Scientist: The starting design is a 64-residue minibinder against a MarR family transcriptional regulator from Streptomycetaceae.

The target sequence is: MEHPEQRSDEPRDWTDGHVERWRPVLPHLDPDIEGAVTRMNKLTRHLRRVREQGVADYGLQKHEFDTLHELAGRGGHALPSELRADLNLAPASVTGRLEALERRGFVVRTPSTEDRRRVDVELTEAGLEAWREALDVVGREEHRLLGVLAPEERRLLSDLLRRVLLAAEAPDSADTPGPGGQPKPRP

The binder sequence is: DLSQAMRNWAGFWKESNPVHKAFVAIRHMLKSGEISQAEYERLFAELQARNRYLQRKYGLSSDD

How does the binder sit?

Colleague: Mostly through its first helix. Binder A5, M6 and W9 gather around target H143, while W13, S16, N17 and H20 hydrogen-bond to target R132. Binder H20, K21 and V24 cover target L128, and R27 and K31 reach an acidic patch on the target's strands. From the second helix, Y40 and F44 meet the target between R74 and H77. These structures and all the binding changes are computed predictions, not measurements.

Scientist: With that design as the reference, what does K21D do in the first helix?

Colleague: Predicted binding is greatly reduced. The lysine lies against target L128, and with aspartate the model cannot place the binder reliably. A short, charged side chain probably cannot replace lysine's hydrocarbon stem beside a leucine.

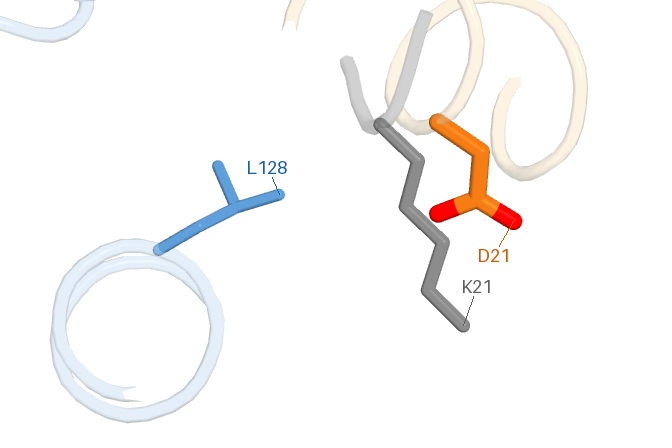
K21D is overlaid on the reference pose, with the old side chain gray, the new one orange and target L128 blue. In every panel, a dashed line is a polar contact in that particular model; some don't hold up in repeat predictions, and the text doesn't count them.

Scientist: And Y40Q, in the second helix?

Colleague: That mutant ranks far lower. The tyrosine hydrogen-bonds to H77 in a target loop, whereas glutamine leaves the complex uncertain. Glutamine can also form hydrogen bonds, so the ring's reach and rigidity may be what matters.

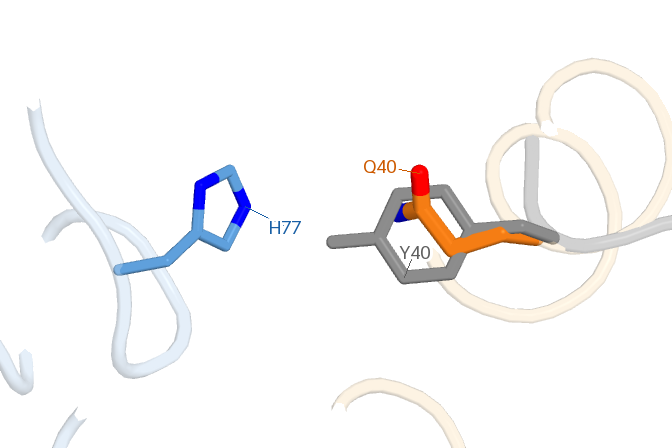
Y40Q is laid onto the reference pose beside target H77.

Scientist: What about F44V, a turn further along?

Colleague: Predicted affinity is much lower. The phenylalanine rests against target R74 and G75, and no dependable arrangement emerges with valine. Glycine leaves backbone exposed for a flat ring to cover, and valine is probably too short to do so.

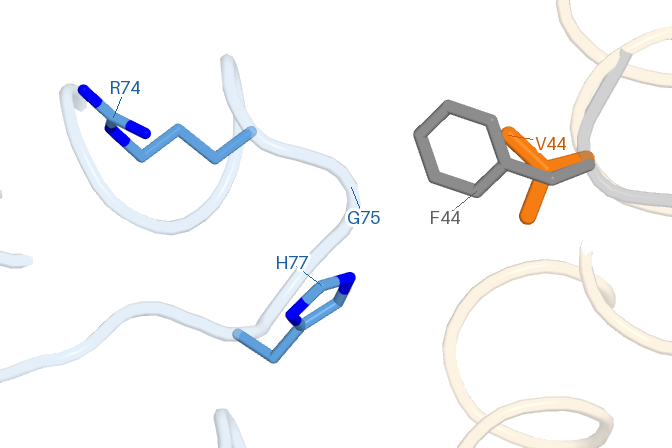
F44V is superimposed on the reference pose with target R74, G75 and H77.

Scientist: Back in the first helix, how does H20W fare?

Colleague: Predicted binding is essentially unchanged, so the reference keeps histidine. Both rings contact target L128 and W131. Tryptophan gives up the hydrogen bond to target R132 but lies against that residue and A72, so added packing may offset the lost bond.

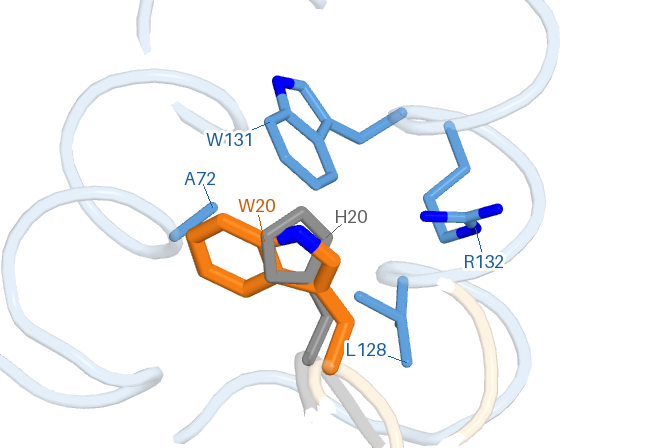
H20W is shown among target A72, L128, W131 and R132.

Scientist: What happens with Y40L?

Colleague: It is far less likely to bind, by the model. Leucine cannot make tyrosine's hydrogen bond to target H77, and the binder's placement becomes doubtful. Taken with glutamine, this suggests that neither polarity nor hydrophobicity alone replaces tyrosine.

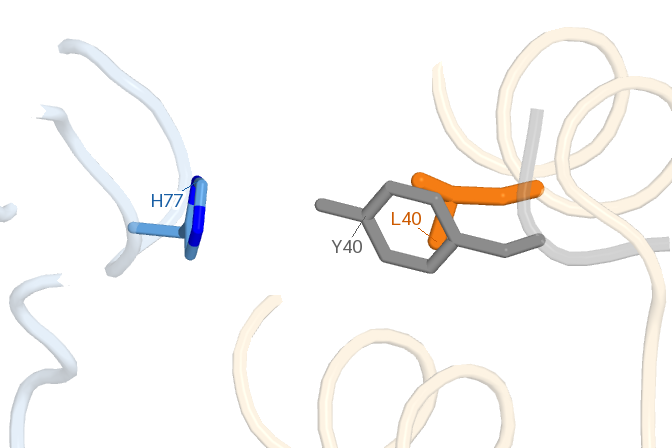
Y40L appears next to target H77.

Scientist: And S16Q, in the middle of the first helix?

Colleague: It ranks far below the reference. Serine hydrogen-bonds to target R132, and the glutamine mutant has no trustworthy pose. With several binder side chains converging on that arginine, there may be no room for a longer one.

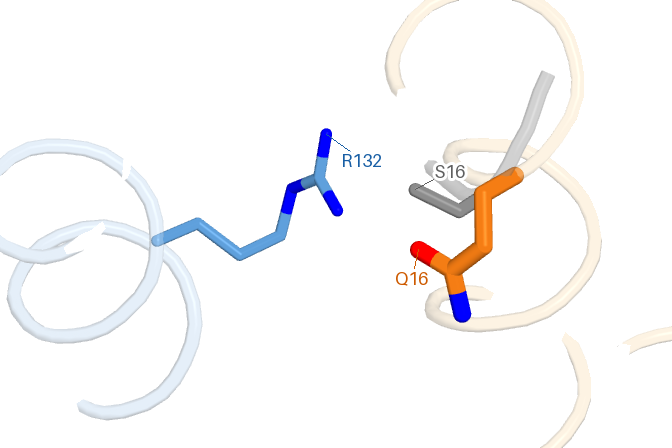
S16Q is overlaid on the reference pose near target R132.

Scientist: How about Q37M, early in the second helix?

Colleague: Predicted binding is sharply reduced. Q37 has no consistent contact with the target, yet with methionine the model fails to settle on a complex. The contacts do not explain this result.

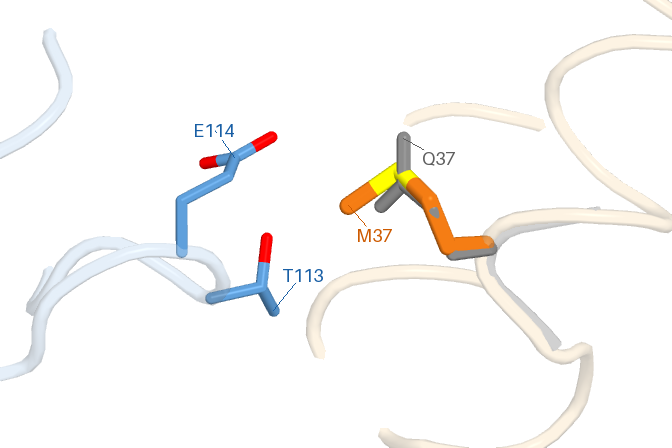
Q37M is laid onto the reference pose with target T113 and E114.

Scientist: Returning to binder position 21, what does K21Y give?

Colleague: A much lower predicted affinity. Whether tyrosine takes over lysine's contact with target L128 is unclear, because the pose is unreliable. Since aspartate also fares poorly, the position may favor a flexible chain, a positive charge, or both.

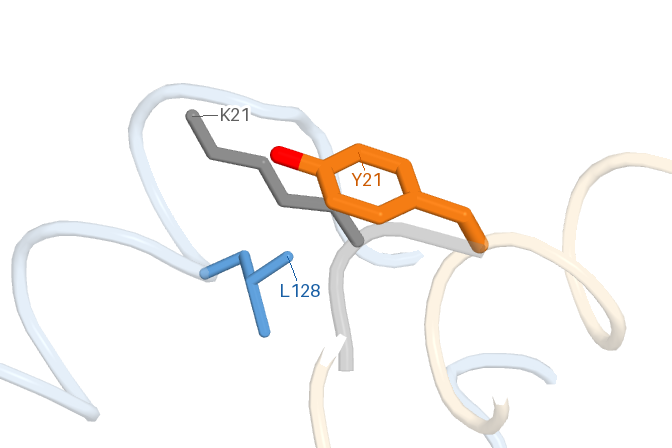
K21Y is drawn beside target L128.

Scientist: What about R27W, toward the end of the first helix?

Colleague: This mutant ranks higher and becomes the reference. Arginine lies against target H77 and E122 and forms salt bridges with D120 and E122. Tryptophan gives up the bridges, but contacts H77, D120 and E122 and hydrogen-bonds to E122. A broad ring with a hydrogen-bond donor seems to suit this surface, perhaps because exposed salt bridges gain little in competition with water.

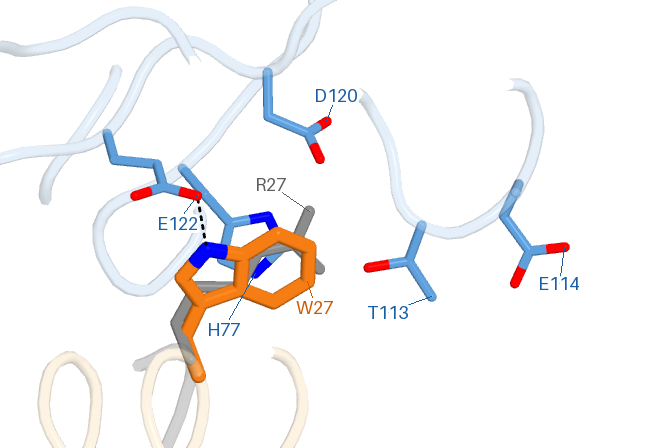
R27W is shown with target H77, T113, E114, D120 and E122.

Scientist: With W27 in place, what does M6E do near the start of that helix?

Colleague: Predicted binding is improved, and the substitution is carried forward. In the W27 reference, methionine contacts target R144, while glutamate lies against both H143 and R144. A negative charge plausibly suits this basic stretch of target helix, although no salt bridge is predicted.

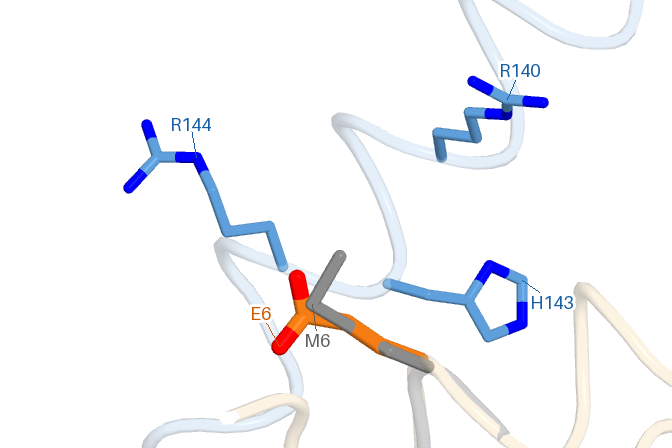
M6E appears alongside target R140, H143 and R144.

Scientist: And Q37N on that background?

Colleague: It ranks about level with the reference, so glutamine stays. Neither amide makes a lasting contact with the target, which fits a conservative substitution having little effect.

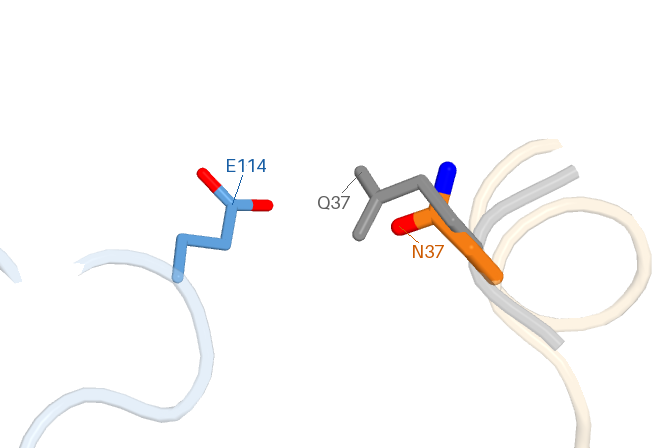
Q37N is drawn with target E114.

Scientist: How does H20I compare?

Colleague: By the model, it is much less likely to bind. Isoleucine still touches target L128 and W131, but loses both histidine's hydrogen bond and its packing with R132. The tolerated tryptophan keeps contact with R132, so this position seems to need a ring that reaches the arginine.

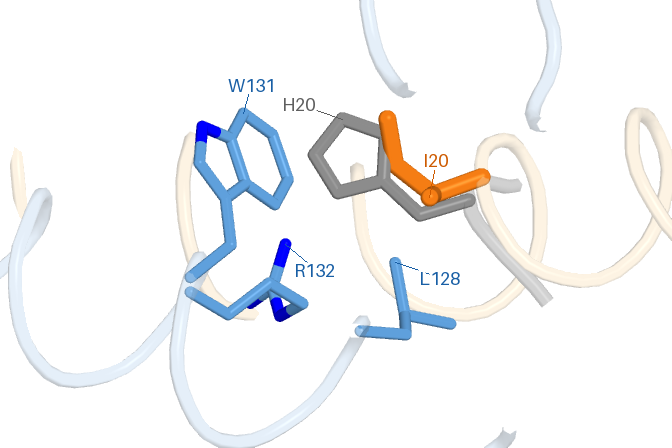
H20I is shown against target L128, W131 and R132.

Scientist: What about V24L, one turn along?

Colleague: Predicted affinity is higher, and L24 joins E6 and W27 in the reference. Valine only grazes target G75, G76, L123 and L128, whereas leucine settles against E125 and L128. Its extra length probably fills space that valine leaves open. Binder H20 stops packing against target R132, though their hydrogen bond remains.

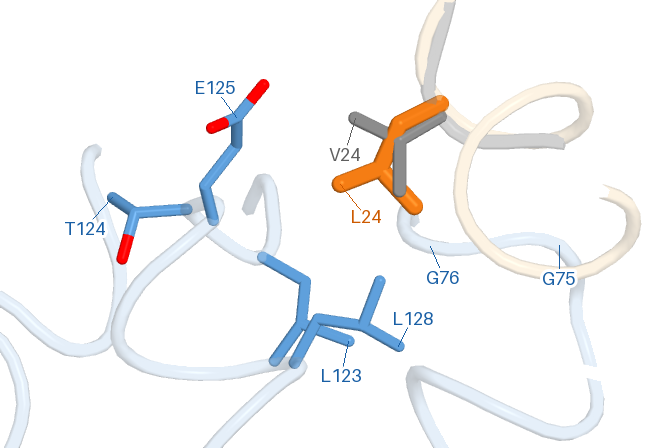
V24L is pictured with target G75, G76, L123, T124, E125 and L128.

Scientist: What does W13K do, earlier in the same helix?

Colleague: It ranks lower. Tryptophan lies across target R132, L135 and D136 and hydrogen-bonds to the backbone of R132. Lysine keeps the D136 contact and the bond from its own backbone to R132, but loses the rest. It gains salt bridges with target E133 and D136, while sitting near the like charge of R140. Those bridges apparently do not make up for the ring.

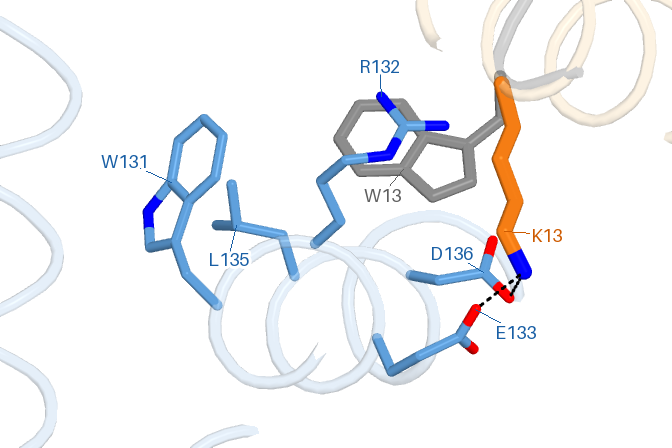
W13K is shown among target W131, R132, E133, L135 and D136.

Scientist: And the opposite charge, W13E?

Colleague: Predicted binding is greatly reduced, so tryptophan stays. Glutamate keeps its backbone bond to target R132 and adds a salt bridge there, but loses L135 and sits against the negative D136. Elsewhere, binder L24 gains contact with target G76, while binder K31 loses its salt bridge with target D120 and its bond to the P111 backbone. Either charge meets a like charge here, which may be why a large neutral ring does better.

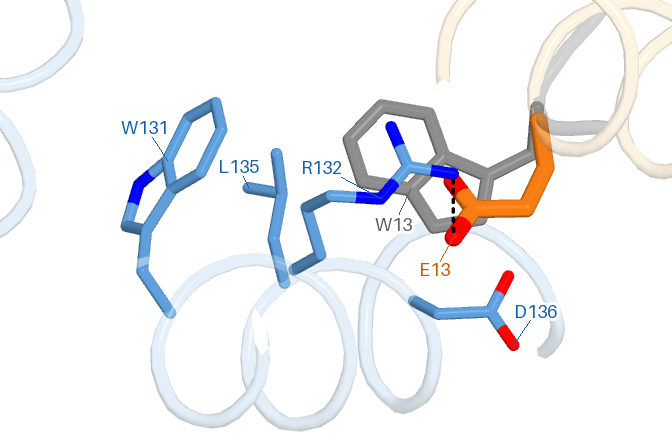
W13E appears with target W131, R132, L135 and D136.

Scientist: How does S16T fare?

Colleague: Predicted affinity is about the same, and the reference keeps serine. Threonine preserves the hydrogen bond to target R132. Set beside glutamine, this suggests that a short side chain with a hydroxyl fits best.

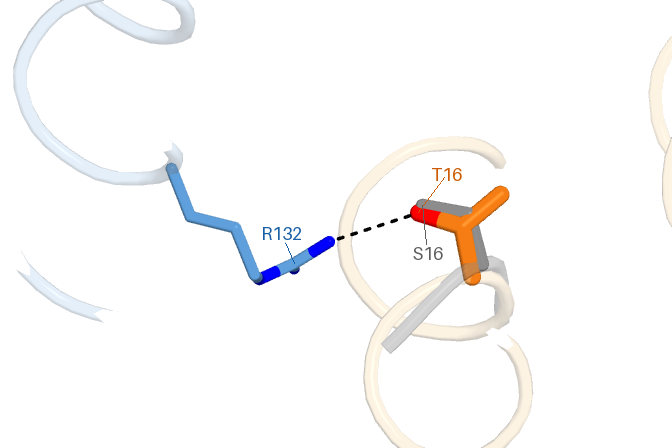
S16T is drawn next to target R132.

Scientist: Which design ranks highest overall?

Colleague: The one carrying M6E+V24L+R27W, which ranks far above the start and has a confidently predicted interface.

Its sequence is: DLSQAERNWAGFWKESNPVHKAFLAIWHMLKSGEISQAEYERLFAELQARNRYLQRKYGLSSDD

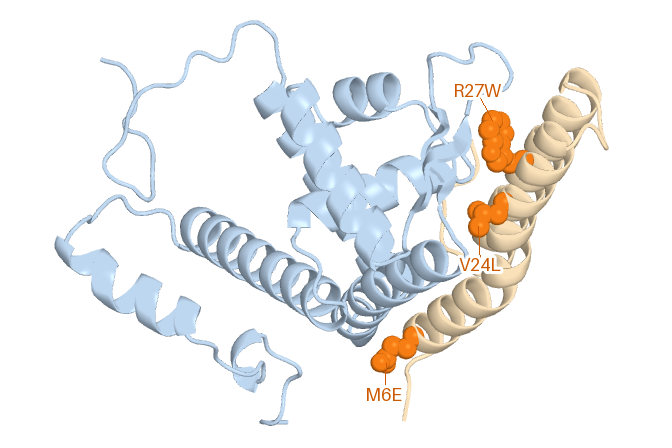
The whole final complex shows the target in pale blue and the binder in pale orange, with the M6E+V24L+R27W side chains as orange spheres.

Scientist: So what does this target want from a binder?

Colleague: The predictions favor a helix that surrounds target R132, with tryptophan at binder position 13, serine or threonine at 16, and histidine or tryptophan at 20. On either side, they favor glutamate at 6 by target H143 and R144, leucine at 24 against target L128, and tryptophan at 27 over target H77, D120 and E122. The second helix does best with aromatic Y40 and F44 along target R74 to H77. Binder W9, N17 and K31 also supply modelled hydrogen bonds, though no substitution tests them.

The predictions argue against a charge at binder position 13, a long side chain at 16, and trading the rings at 20, 40 or 44 for smaller or nonaromatic groups. They also favor keeping lysine at 21 and an amide at 37, even though neither makes a steady target contact in the final complex.